# Antibody Fv variants against Group-specific protein

The target is Group-specific protein.

Target sequence: MLKVQIDETEFQRLCRDRIADLVKEVEAELVFWDSAELKKRTCMSWNTIQELFFFDPRFPKRKIGSKWYFPARETRRFLEQWLIEQPML

Starting Fv, with heavy (HC) and light (LC) chains each numbered sequentially: VH: QVQLVQSGAEVKKPGSSVKVSCKASGGTFINSPYSWVRQAPGQGLEYLGYIWLPVGLLRYNQKFKGRVTITADKSTSTAYMELSSLRSEDTAVYYCARVIIRSGIGRDESYWGQGTMVTVSS VL: DVVMTQSPLSLPVTLGQPASISCRSSQSLVTKSGINQLYWFQQRPGQSPRRLIYKASNRDSGVPDRFSGSGSGTDFTLKISRVEAEDVGVYYCMQQITENLTFGQGTKLEIK

Folding the sequences together gives this model.
């Protein structure tokens, strides 16, 4: 079982740099992200994901058994669009 | 009761720095950006930048040539804006603002602090 | 930077009459998803700014329905159907099509 316990300040800095440059990400390596992968890729806690975009009707989520899975390409496309749409004021 | 409370007025000399705080309370602000805007006396609004900690984003208005530093302390729900190498034209009221951002739940809501007067004079 | 131009800069209005404020941007404010990234703010004398309209036409909570926003692309309008005494203040448009947010110069609304 993978525990996601990371120094939040340092990890956020590294993830921000990666997100800004992830246009060329190796998108074909995973077909689906599970919840752990979504948290890793966004640098967000599950509570943050639920608060910000999990319930957005455009968010491509699928429940398989008792777990959530997210199509990798469609989820990345959604997140890029969602991020630029957030009002700053 | 949602509030953004800023630190008090400051009088500064040219060449010094000022650090304004903005504390959020009474709402779910922890995953929302802090934005900073200033207004010189009798003038319009000017954007300084923002910090959005959950996604690790920072943006500064290039006009300030790296003189602005925006930070935040998640544990105290407080953001800070520091302006260095102060000039007389930096005399302004400095505002913080936040938006509660929740997809699919309701409308976004915008909140502003009371403003902090910073006077730069020799 | 995106230049935001407001007209008029001074707007004296008789109580109970309509008011209209124009905002024009130097480039389109429409995102790929069709959203106009144009915002309207009100600043009453001695107060902090208050957002009235987000994404061109959506009123914020608590904003009276006499305020409406319209427009698309580069031309936007804020309308007040019946001006009241508490509407005195300065109105600003703002764009968020870029990360370097810019405001119009402001329109001062006053009762004549």

All structures and outcomes here are computed predictions, and no binding has been measured.

## Trial 1: HC I101T, HC S103E and LC Y39K

With these three substitutions, the binder is predicted to grip the target about as well as the starting design, which remains the reference. HC 101 loses its packing on target Q86, and HC E103 finds no steady partner. LC 39 trades packing on target P87 for a hydrogen bond to the target L89 backbone. The pose also shifts, so individual effects are hard to separate.

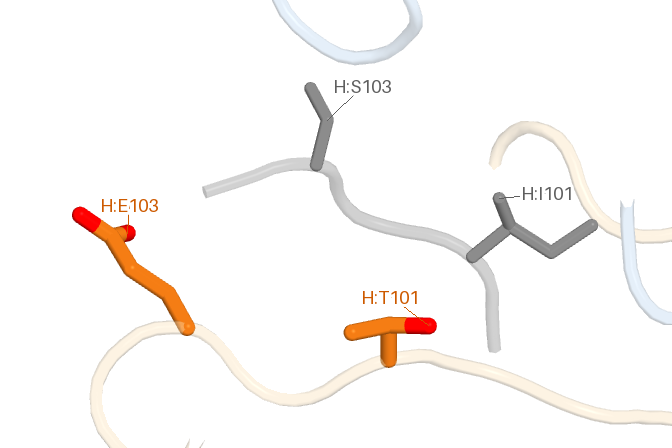
HC S103E and I101T, with the old binder laid onto the new pose, old side chains gray and new ones orange; target residues, blue in close-ups, are too distant to appear. Only one of the repeated predictions is pictured each time, with dashes for its possible hydrogen bonds; the discussion ignores those that don't recur across predictions.

## Trial 2: HC L57I

The HC L57I variant's predicted affinity is maintained, and the reference stays. In CDR-H2, leucine rests against target L83, whereas isoleucine makes no lasting contact. HC I101 meanwhile reaches target L52, which may offset the loss.

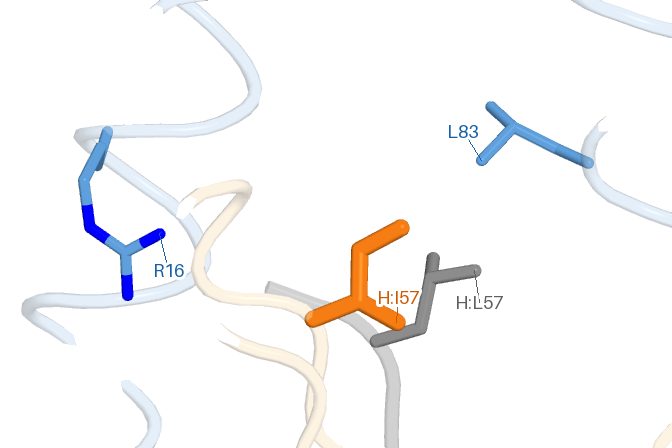
HC L57I with target R16 and L83.

## Trial 3: HC S110A

The modelled effect of HC S110A is neutral for binding, and it is not kept. Serine and alanine at this CDR-H3 position both merely graze target L89, suggesting that the hydroxyl adds little.

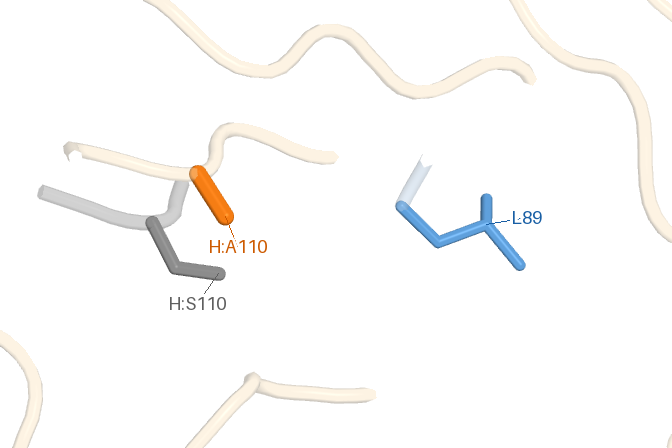
HC S110A with target L89.

## Trial 4: HC G104S

Computed binding strength for HC G104S seems level with the reference, which is unchanged. The CDR-H3 glycine only brushes target F55, and the small, polar serine has no steady contact at all.

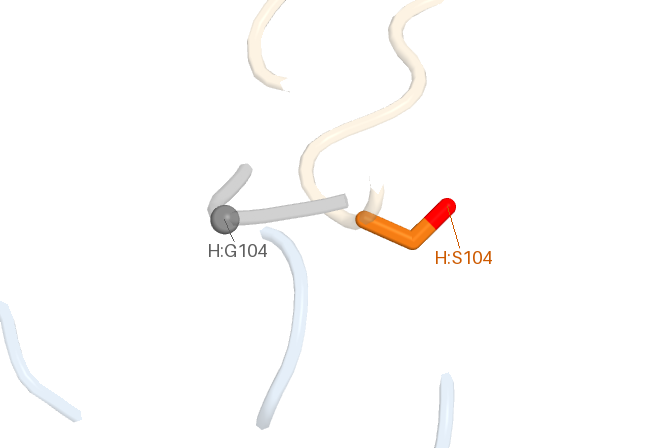
HC G104S, with the old binder laid onto the new pose and no target residue near enough to draw.

## Trial 5: HC G104R

HC G104R yields a binder predicted to grip the target more firmly, and it becomes the reference. Arginine packs against target F55, probably because its long side chain reaches an aromatic surface that glycine and serine cannot cover. Nearby, HC S103 gains a backbone-to-backbone hydrogen bond with target E51, and HC I101 meets target L52.

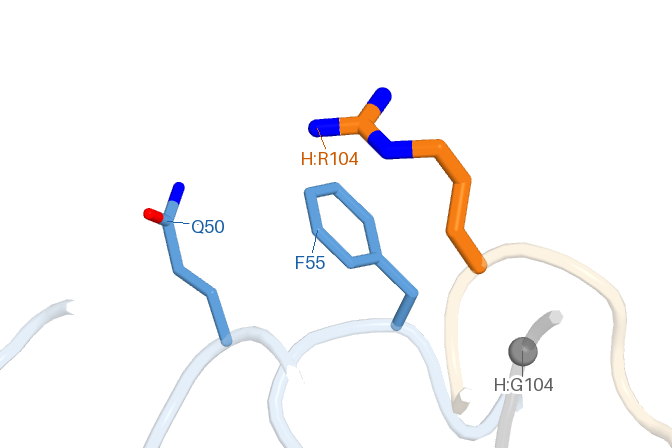
HC G104R with target Q50 and F55.

## Trial 6: HC S103A

With HC S103A, the binder is expected to hold the target about equally well, so serine stays. This CDR-H3 serine hydrogen-bonds to the target backbone at Q50, E51 and F55 and lies against target F53 and F55. Alanine keeps only the F55 packing, which suggests that the hydrogen bonds bring little net benefit.

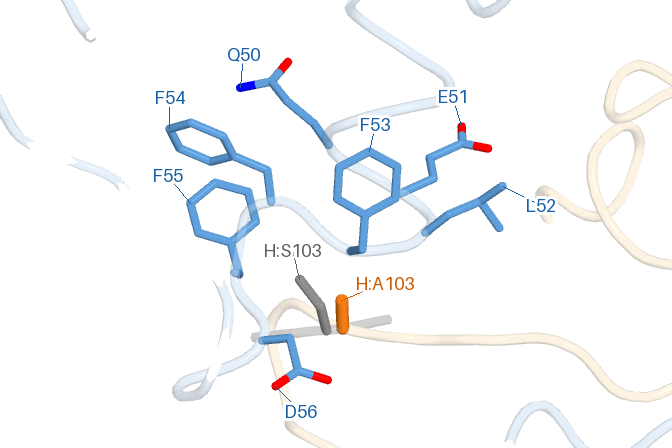
HC S103A with target Q50 through D56.

## Trial 7: HC D108T

The predicted effect of HC D108T is strongly favorable, and the variant becomes the reference. The CDR-H3 aspartate it replaces scarcely reaches target P87, while threonine sits against the ring. LC S33 also gains contact with target Q81. A neutral side chain with a methyl group plausibly suits proline better than a carboxylate, which is costly to remove from water.

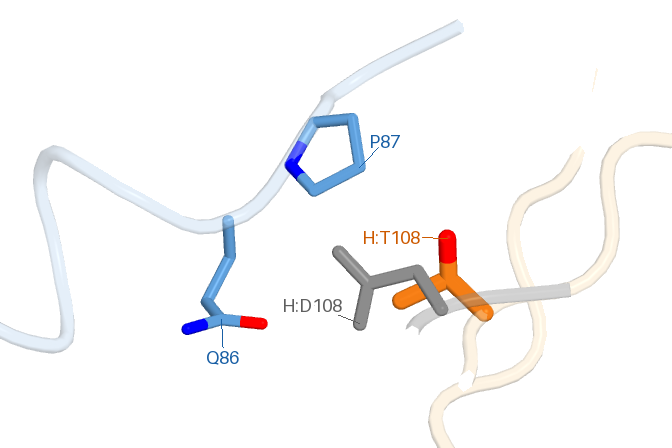
HC D108T with target Q86 and P87.

## Trial 8: HC Y50H and HC P54D

Modelled binding strength for this CDR-H2 pair seems higher than for the reference, and both substitutions carry forward. Histidine packs against target M88 as tyrosine does. Proline only skims target T42, C43, M44 and T48, whereas aspartate packs against T48 and hydrogen-bonds to it. HC L57 loses contact with target L83. The new bond may help, but neither substitution is tested alone.

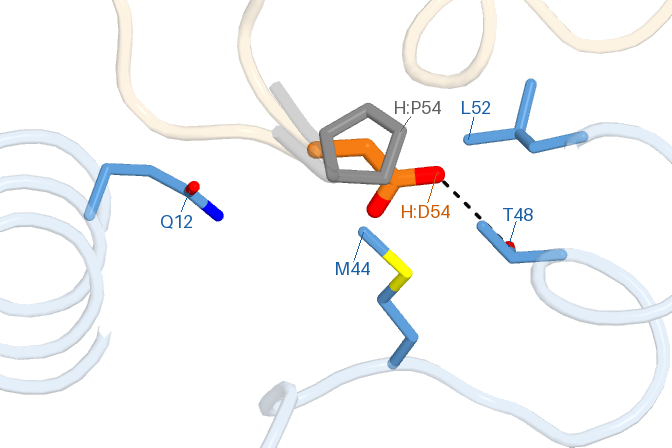
HC P54D with target Q12, M44, T48 and L52.

## Trial 9: HC N31D, HC S103L and LC Q37K

These substitutions yield a binder predicted to grip far less firmly, and none is kept. In CDR-H1, HC 31 loses its hydrogen bond and packing with target T48. HC L103 packs against target L52 and F53 but lacks serine's bonds to the target Q50 and F55 backbone. LC K37 keeps a bond to the target I84 backbone and adds one at E85. The HC losses may outweigh that gain, though the cause is not isolated.

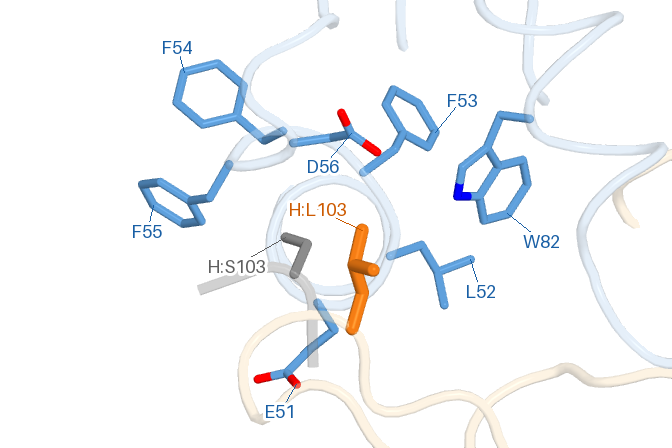
HC S103L with target E51 through D56 and W82.

## Trial 10: HC S110K

With HC S110K, the binder is predicted to grip the target worse, so serine remains. Lysine gives up the faint contact with target L89, and HC V99 and T108 both come away from target P87. A new salt bridge between HC R102 and target E51 appears not to compensate. Since alanine is tolerated here, lysine's size or charge may disturb the packing around P87.

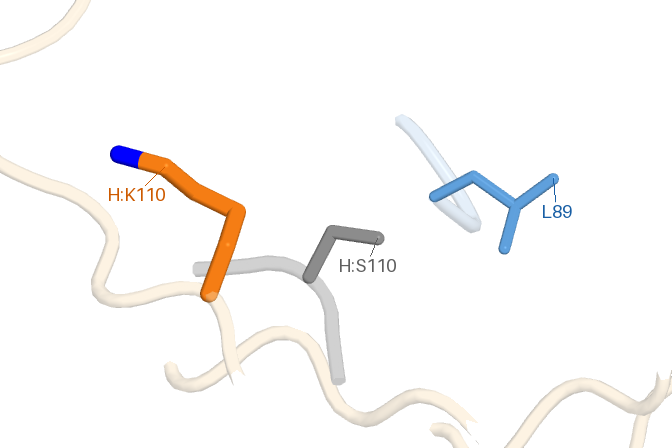
HC S110K with target L89.

## Trial 11: HC P33L

The HC P33L variant's computed affinity is about unchanged, and the reference stays. Either residue at this CDR-H1 position packs against target M88. HC N31 and D54 lose their hydrogen bonds to target T48, perhaps balanced by new packing against target E51, L52 and L83.

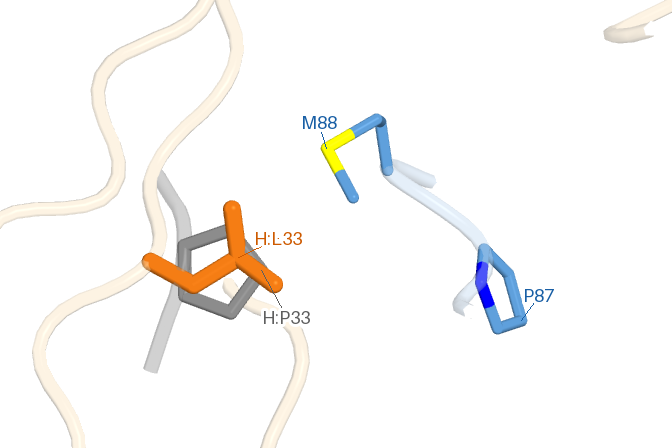
HC P33L with target P87 and M88.

## Trial 12: HC W52V

The modelled effect of HC W52V is strongly unfavorable, and tryptophan is retained. Its broad ring in CDR-H2 spans target L52, W82, Q86 and M88, while valine hardly reaches M88. The hydrogen bonds from HC N31 and D54 to target T48 also disappear. Valine is probably too small to cover this largely hydrophobic patch.

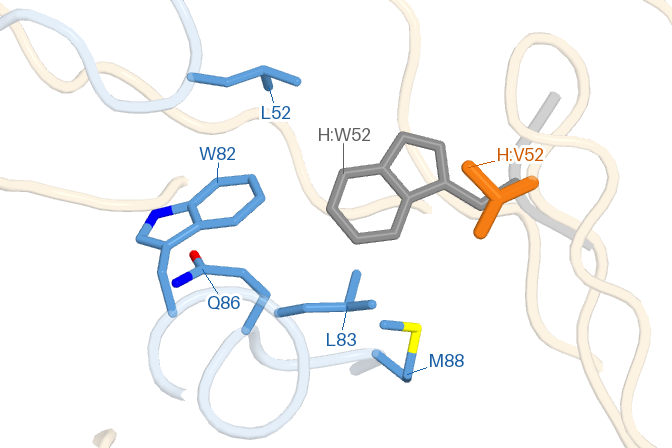
HC W52V with target L52, W82, L83, Q86 and M88.

## Trial 13: HC S103Y and LC Q96S

Predicted binding strength for this pair seems far lower than for the reference, and both are dropped. In CDR-L3, LC Q96 hydrogen-bonds to the target Q86 and M88 backbone and packs against target P87 and M88. The shorter serine only grazes target I84. HC Y103 keeps contact with target F55 and adds D56, but loses Q50, E51 and F53. Losing the glutamine is a plausible cause, although the tyrosine may contribute.

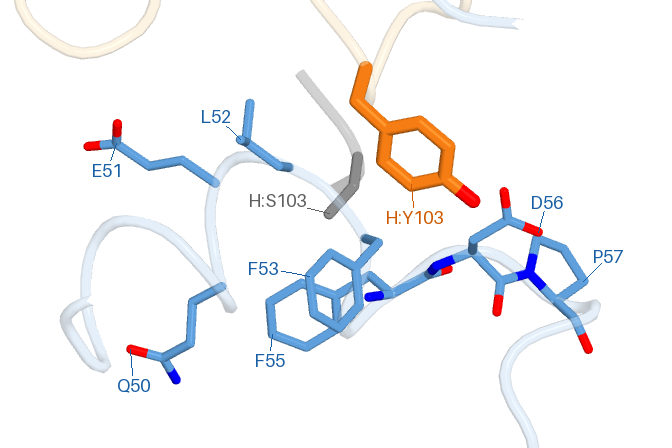
HC S103Y with target Q50 through F53 and F55 through P57.

## Trial 14: HC D54V, HC S103A and HC R104L

These substitutions yield a binder expected to grip more firmly, and it becomes the reference. HC V54 exchanges aspartate's contacts with target T48 for packing against target M44. HC A103 keeps the backbone bond with target E51 and lies against target L52 and F53. HC L104 covers target F55 as arginine does, suggesting that this contact needs no charge. Nonpolar side chains seem to suit these surfaces, but the gain belongs to the set as a whole.

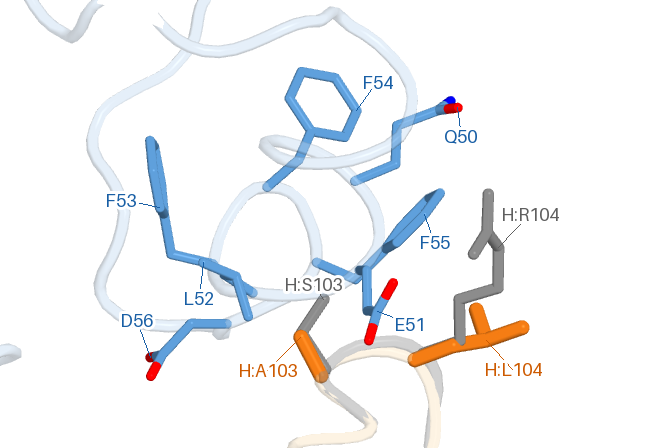
HC S103A and R104L with target Q50 through D56.

## Trial 15: LC T31H

With LC T31H, the binder's predicted grip is about the same, and the substitution is not kept. The CDR-L1 threonine lightly touches target Q81 and E85, whereas histidine packs against target I84. The contacts do not explain why this brings no gain.

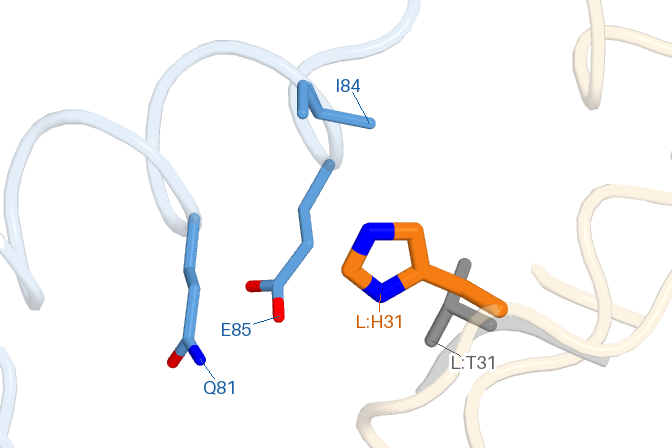
LC T31H with target Q81, I84 and E85.

## The final design

The best design comes from trial 14 and is predicted to bind far better than the start, with a confidently modelled interface. It carries HC Y50H, P54V, S103A, G104L and D108T.

Final sequence: VH: QVQLVQSGAEVKKPGSSVKVSCKASGGTFINSPYSWVRQAPGQGLEYLGHIWLVVGLLRYNQKFKGRVTITADKSTSTAYMELSSLRSEDTAVYYCARVIIRALIGRTESYWGQGTMVTVSS VL: DVVMTQSPLSLPVTLGQPASISCRSSQSLVTKSGINQLYWFQQRPGQSPRRLIYKASNRDSGVPDRFSGSGSGTDFTLKISRVEAEDVGVYYCMQQITENLTFGQGTKLEIK

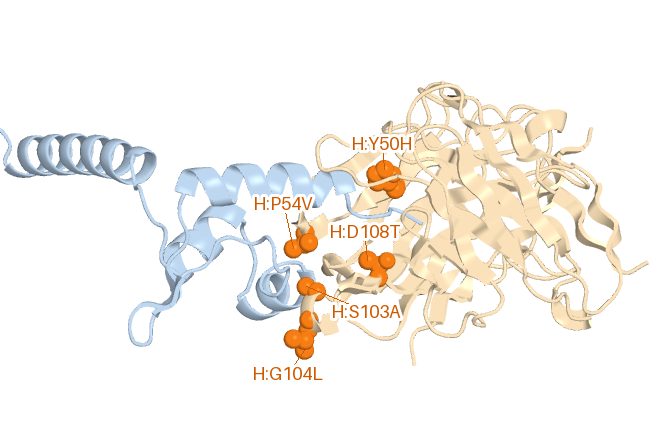
The whole final complex, with the target pale blue, the binder pale orange and side chains that differ from the start as orange spheres.

## What this target wants from a binder

The predictions favor enclosing the target's P87, M88 and L89. Hydrophobic HC V37, V99 and W112 and LC F41, M94, L101 and F103 surround L89, while HC S35 and LC Q37, R51, K55 and Q96 hydrogen-bond to the target backbone between I84 and L89.

Single substitutions give the clearest support to a large aromatic at HC 52, threonine over aspartate at HC 108, and a side chain at HC 104 long enough to pack against target F55. Histidine at HC 50, valine at HC 54, alanine at HC 103 and leucine at HC 104 appear in favorable combinations, with no gain shown individually.

The predictions disfavor shrinking HC W52 or placing lysine at HC 110, where small residues fit. They also warn against shortening LC Q96, acidifying HC N31, introducing LC Q37K or putting leucine or tyrosine at HC 103, though each of these is seen only alongside other substitutions.